# A nanobody against UPF0235 protein LFW2832_01006

The starting design is a 124-residue nanobody that lies across a strand and neighbouring helices of its target, UPF0235 protein LFW2832_01006 from Candidatus Micrarchaeota. Nothing here rests on measurement: every structure and every effect on binding is predicted.

Target: MIILVSVVPDSKKFSISVKDNRLKIHLESPPENNKANVELITKLSKILGKKVQLISGHRSKHKKLAIDISEGEWNIFLKNI

Starting design: QVQLQESGGGLVQAGDSLRLSCAASGRGFFIKAMGWFRQAPGKEREFVAGIGILTGETHYADFVKGRFTISRDNVKNTVYLQMNSLKPEDTAVYYCAAIVVSLSGDTDPPIRYWGQGTQVTVSS

The predicted pose of the binder on its target:
Amino acid sequence: MIILVSVVPDSKKFSISVKDNRLKIHLESPPENNKANVELITKLSKILGKKVQLISGHRSKHKKLAIDISEGEWNIFLKNI
Amino acid sequence: QVQLQESGGGLVQAGDSLRLSCAASGRGFFIKAMGWFRQAPGKEREFVAGIGILTGETHYADFVKGRFTISRDNVKNTVYLQMNSLKPEDTAVYYCAAIVVSLSGDTDPPIRYWGQGTQVTVSS
Repeated sequence: MIILVSVVPDSKKFSISVKDNRLKIHLESPPENNKANVELITKLSKILGKKVQLISGHRSKHKKLAIDISEGEWNIFLKNI
Repeated sequence: QVQLQESGGGLVQAGDSLRLSCAASGRGFFIKAMGWFRQAPGKEREFVAGIGILTGETHYADFVKGRFTISRDNVKNTVYLQMNSLKPEDTAVYYCAAIVVSLSGDTDPPIRYWGQGTQVTVSS
């Protein structure tokens, strides 16, 4: 399933919130050297227990993710956070 | 934080049914799994049943297979334990448990939370 997220690197702490059915994710890592992207993929994958891949937006705050999750499971996640 | 509230316990006769409920509440977390444990007087707390919140996959202890059914209502953030054909040996305090991941700060490792427990007493 393709998921759109917004990220904020260089944050004081990691956090996830939902706005208009879209994730906004604060990352502690800097954007440089792929560090923020690695943190995003690693932490989101652990939270969901699902495979997460970055499809596009490697250098953008707006990213497309491929998540091995059904639409029903995604809606459950969004309603429970 | 995470709060778990059990209900539905009570005193019943052998062969009767009961339905336990556990409602989860709180903010800033994601519940990965919920389940039930029980503890009889003088015994260790033992696993009864569990369910994955995203997948709906269920797991049961061998001693309760076929008599108990775990289910979920993700709209209400509630899990249920339907207990049929109750026996005196099922007499225990039943505890709701949740495996929880924080959505802020340190998200690893997952943490287990417990409810206060609900008494189930099955008379012969």

Numbering runs sequentially along each chain and follows no antibody scheme. In the binder's CDR3, L103 and G105 make backbone hydrogen bonds with target I16 and F14, and S104 rests on target S15. Binder V101, L103 and T107 gather around target I47, while D108 forms a salt bridge with target K46.

In CDR1, F30 covers target F77, N80 and I81, and K32 hydrogen-bonds to the backbone of target K46. L54 of CDR2 meets target I76 and F77, and framework N74 also touches I76. Each step makes replacements in the best design so far, the incumbent, and is judged against it.

## CDR3 between strand and helix

Step 1. The thing to know about L103→K/S104→E is that it is predicted to weaken the interaction greatly. No reliable binding arrangement emerges. Leucine lies against target I47 and I81, so a charge in that greasy site is a likely cause, though the glutamate may contribute.

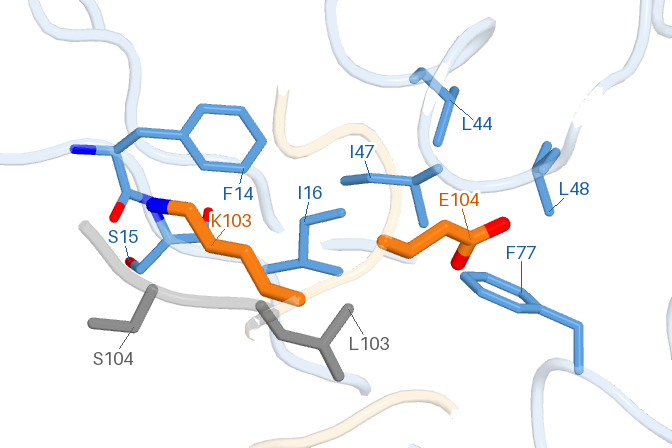
L103→K/S104→E, laid onto the earlier pose near target S15, I16 and I47, with old side chains gray, new ones orange and target residues blue. Dashes in these pictures mark polar contacts in a single prediction; the text goes by what most predictions agree on, which may be fewer bonds.

Step 2. When G105→E/D108→G enters the binder, computed affinity falls steeply. The nanobody has no convincing placement. The pair removes the salt bridge to target K46 and adds a side chain where the backbone closely approaches target F14, and either could be costly.

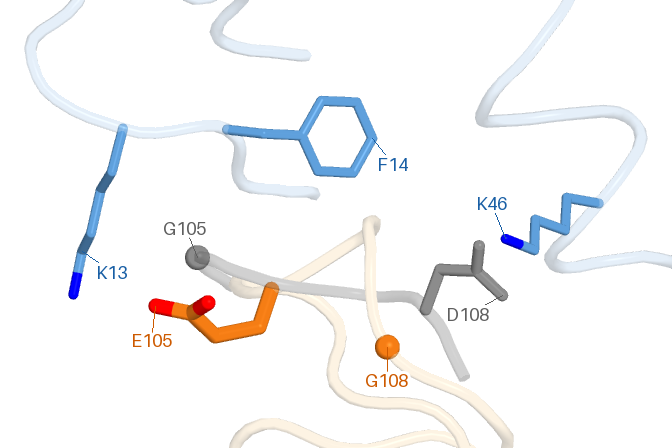
G105→E/D108→G beside target K13, F14 and K46.

Step 3. The K32→W/V101→W form is modelled to grip the target less tightly. W32 trades a hydrogen bond for contact with target L48 and G49. W101 reaches target K46 as well as I47, but binder T107 loses I47. The large rings may disturb a close fit.

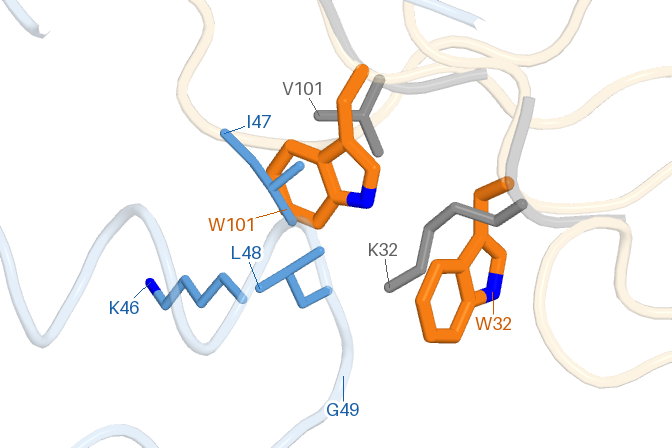
K32→W/V101→W against target K46, I47, L48 and G49.

Step 4. Should I31→V/T107→V be adopted, the target is expected to be held more tightly. Position 31 has no lasting contact in either form. V107 keeps target F14 and I47 and adds K43, plausibly because a methyl suits this largely nonpolar patch better than a hydroxyl. The pair becomes part of the incumbent.

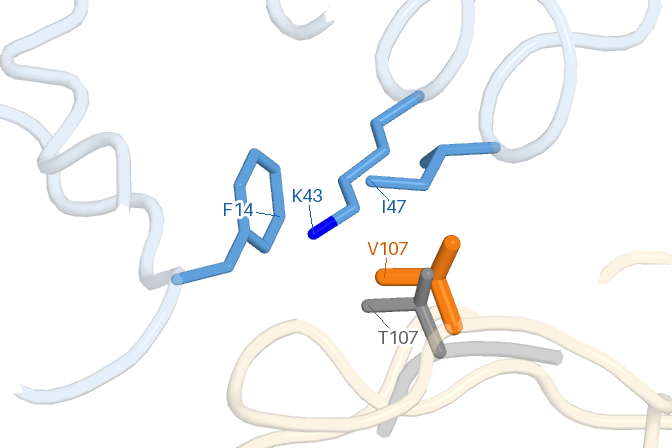
T107→V among target F14, K43 and I47.

Step 5. L103→H/D108→W greatly weakens the predicted interaction. The variant cannot be placed with confidence. A polar ring replaces the leucine against target I47 and I81, and tryptophan cannot pair with the charge of target K46. Their shares of the loss are unresolved.

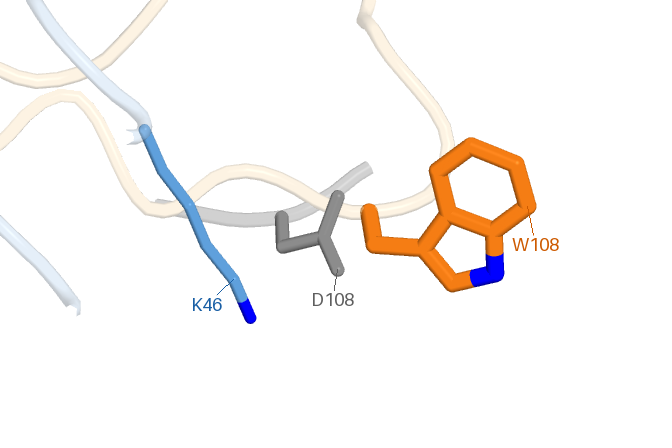
D108→W, laid onto the earlier pose beside target K46.

## CDR2 and the flanks of CDR3

Step 6. With T55→S/S104→V in the binder, predicted affinity rises. S55 grazes target E73 but no longer K50, and neighbouring L54 now settles against E73. V104 exchanges firm contact with target S15 for light contact along K13, F14 and S15. These small shifts do not clearly explain the gain. Both replacements are carried forward.

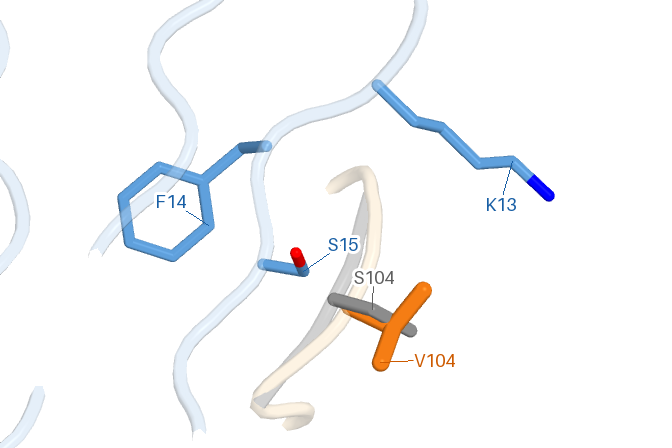
S104→V alongside target K13, F14 and S15.

Step 7. The L54→F/D108→H form has a looser modelled grip. F54 gains target L48, K50 and I69 while giving up I76. Target K46, meanwhile, loses both its salt bridge to position 108 and its hydrogen bond from binder K32. The wider aromatic contact apparently does not make up the difference.

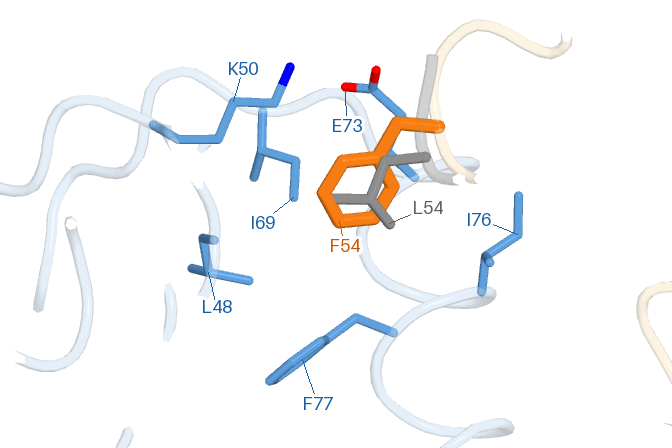
L54→F among target L48, K50, I69, E73, I76 and F77.

Step 8. Should G105→N/V107→T be adopted, the computed hold will be far weaker. N105 loses the backbone bond to target F14 and only brushes K13, while T107 comes away from the target. A new salt bridge from binder D106 to target K43 does not compensate.

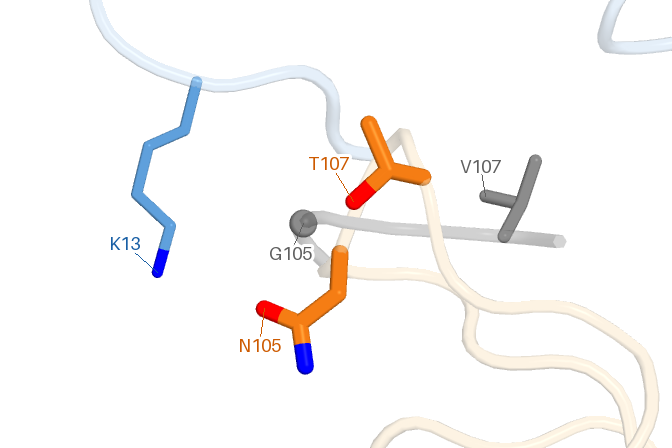
G105→N/V107→T near target K13, with the old binder laid onto the new pose.

Step 9. The predicted effect of F29→L/V107→E is a weaker interaction. Position 29 stays at the fringe, near target N80. E107 abandons target F14, K43 and I47, and binder V101 also loses I47. The patch seems to prefer a nonpolar partner despite its nearby lysines.

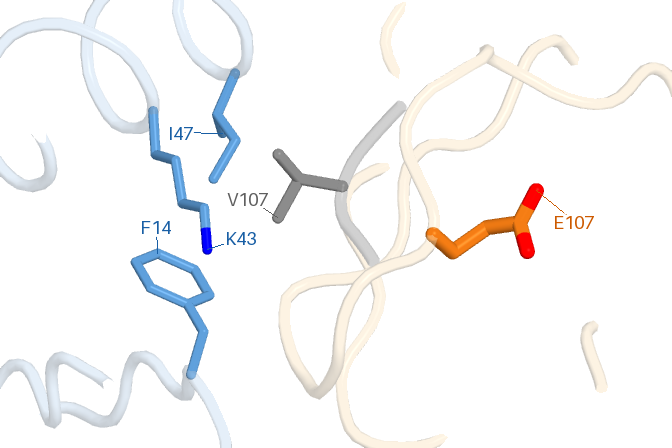
V107→E with target F14, K43 and I47.

Step 10. When V31→I/V107→T goes into the binder, computed affinity holds about level, and the incumbent stays. Position 31 remains out of contact, and T107 keeps target F14 and I47 without K43. This reverses step 4 at no clear cost, so that gain may depend on context. It also points to N105 as the main liability in step 8.

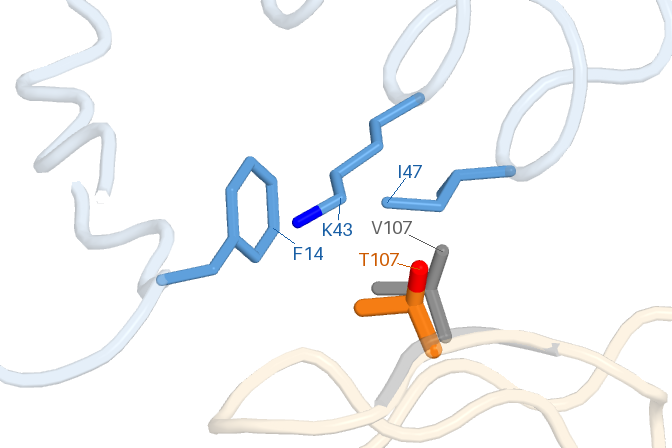
V107→T with target F14, K43 and I47.

Step 11. The L54→I/S102→G form is predicted to grip less tightly. I54 retains target E73 and F77 but swaps I76 for L48, while position 102 still only skims target I47. Altered branching at 54 or a more flexible CDR3 could account for the loss.

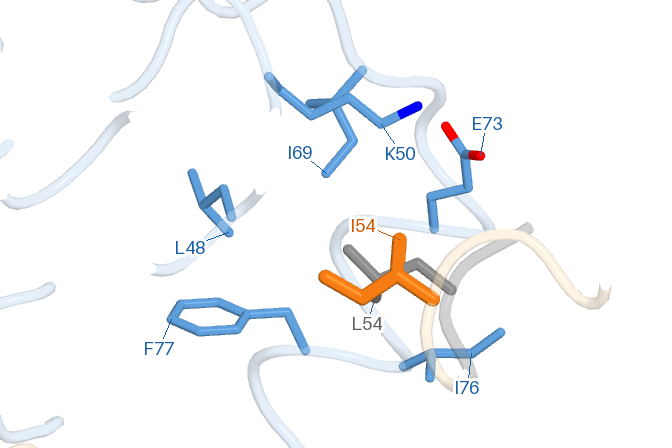
L54→I among target L48, E73, I76 and F77.

## The backbone at target F14

Step 12. Should G105→S/V107→Y be adopted, the target is expected to be held much more weakly. Even with a side chain as small as serine, the backbone bond to target F14 is gone. Y107 leaves valine's site for target K46, perhaps for lack of room. A new hydrogen bond from binder N77 to target N80 brings no rescue.

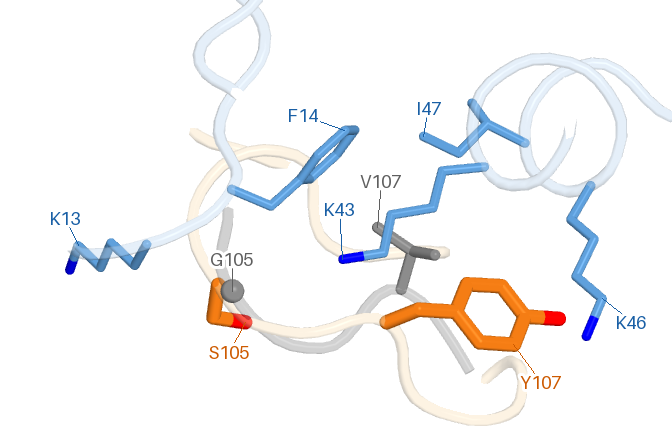
G105→S/V107→Y near target F14, K43, K46 and I47.

Step 13. F29→S/G105→V sharply weakens the modelled interaction. No dependable pose is found. Since binder F29 merely brushes target N80, suspicion falls on the branched valine, which probably obstructs the backbone's approach to target F14.

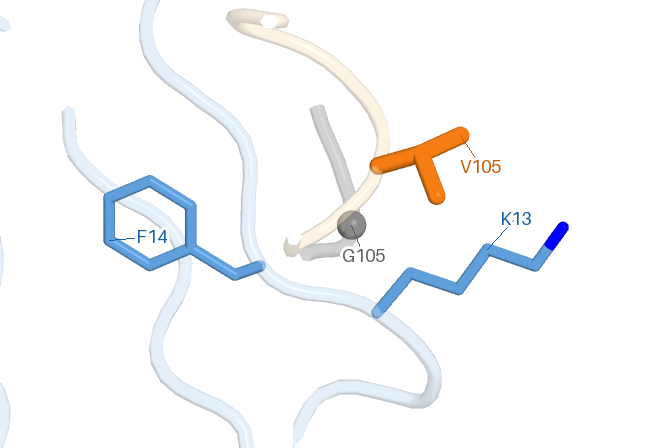
G105→V beside target K13 and F14.

## Target I47 and the surrounding rim

Step 14. When G28→N/V101→I is introduced, predicted affinity rises. Position 28 makes no persistent contact before or after. I101 stays on target I47, and binder K32 gains a hydrogen bond to that residue's backbone. The extra carbon may improve the fit, although an indirect effect of N28 is possible. Both join the incumbent.

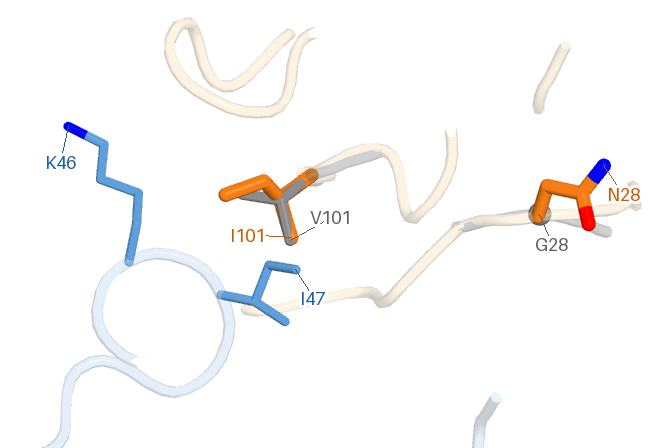
G28→N/V101→I, shown with target K46 and I47.

Step 15. The F30→Y/I101→L form is computed to grip far less tightly. Y30 keeps target F77 and I81 but loses N80. L101 still meets target I47, yet binder K32 loses its hydrogen bonds and L54 leaves target I76. An added hydroxyl and a shifted branch seem together to unsettle the neighbouring contacts.

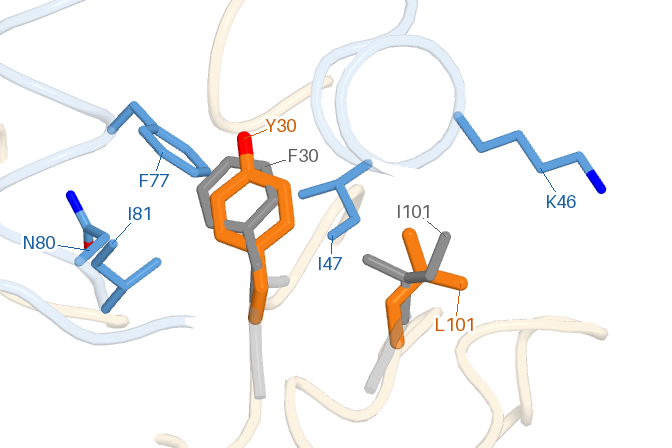
F30→Y/I101→L with target I47, F77, N80 and I81.

Step 16. Should I101→F/V107→W be adopted, the predicted hold will be much weaker. Both rings reach target K46, but W107 and binder L103 lose target I47, and binder K32 loses its hydrogen bonds. As in step 3, bulk near this helix appears to displace other contacts.

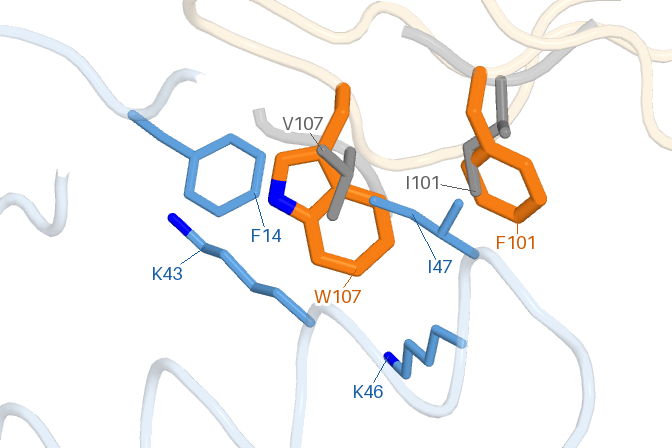
I101→F/V107→W against target F14, K43, K46 and I47.

Step 17. The thing to know about I101→Q/G105→W is that it severely weakens the computed interaction. Neither new residue keeps a stable contact, so position 101 no longer covers target I47 and the backbone bond to target F14 disappears. Polarity at one site and bulk at the other are plausible causes.

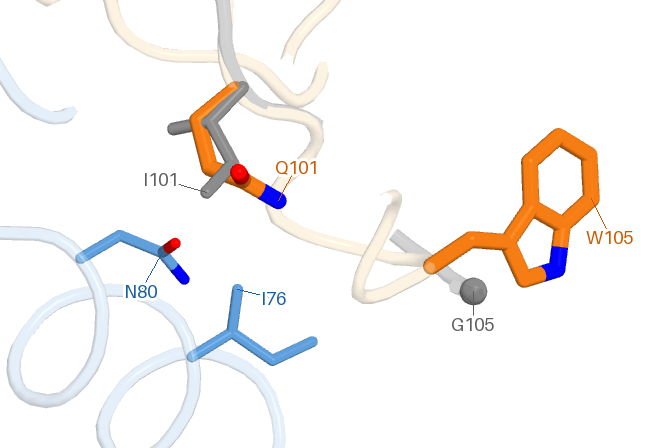
I101→Q/G105→W with target I76 and N80, the old binder laid onto the new pose.

Step 18. With F29→W/V107→P in the binder, expected affinity falls steeply. The binding arrangement becomes uncertain. Proline may distort the turn that presents position 107 to target F14, K43 and I47, though a larger ring near target N80 and I81 could also interfere.

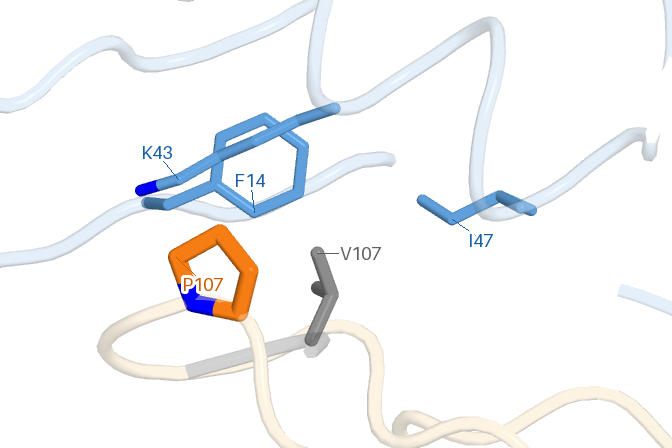
V107→P, laid onto the earlier pose near target F14, K43 and I47.

Step 19. The I101→V/V104→D form is modelled to grip less tightly. D104 gains a salt bridge with target K13 but leaves S15. V101 still touches target I47, yet binder K32 loses the hydrogen bond acquired in step 14. Because N28 remains, this hints that I101 supports that bond.

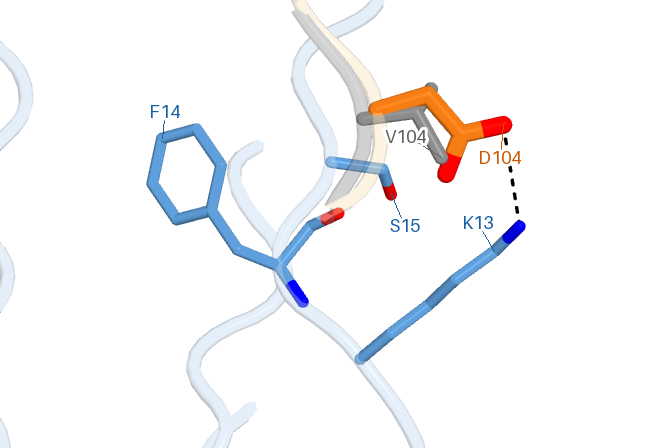
V104→D alongside target K13, F14 and S15.

## The interface as a whole

The best design is the incumbent from step 14, carrying G28→N/I31→V/T55→S/V101→I/S104→V/T107→V. It is predicted to bind far better than the start, with moderate confidence in the modelled interface.

Final design: QVQLQESGGGLVQAGDSLRLSCAASGRNFFVKAMGWFRQAPGKEREFVAGIGILSGETHYADFVKGRFTISRDNVKNTVYLQMNSLKPEDTAVYYCAAIVISLVGDVDPPIRYWGQGTQVTVSS

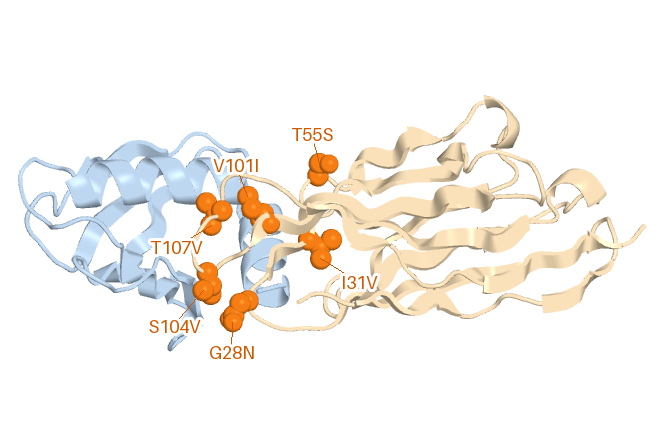
The final complex, with the target pale blue, the binder pale orange and side chains that differ from the start as orange spheres.

The predictions favor a CDR3 that pairs its backbone with target F14 and I16 and surrounds target I47 with aliphatic side chains of modest size. That means isoleucine at 101, leucine at 103, glycine at 105 and valine at 107, where threonine also appears acceptable. Valine at 104 lies against target K13 and S15. Outside CDR3, they favor F30 and L54 on the hydrophobic surface around target F77, with K32 bonding to the backbone of target K46 and I47. Keeping binder D108 is prudent, since every variant replacing it fares worse, although its salt bridge is not among the final design's steady contacts.

The changes to avoid are any side chain at 105, charged or polar residues at 103, aromatic rings at 101 or 107, and glutamate or proline at 107. Each of these is inferred from paired replacements. Taken together, the predictions favor a close fit that preserves hydrogen bonds to the target's backbone over larger side chains that simply touch more of it.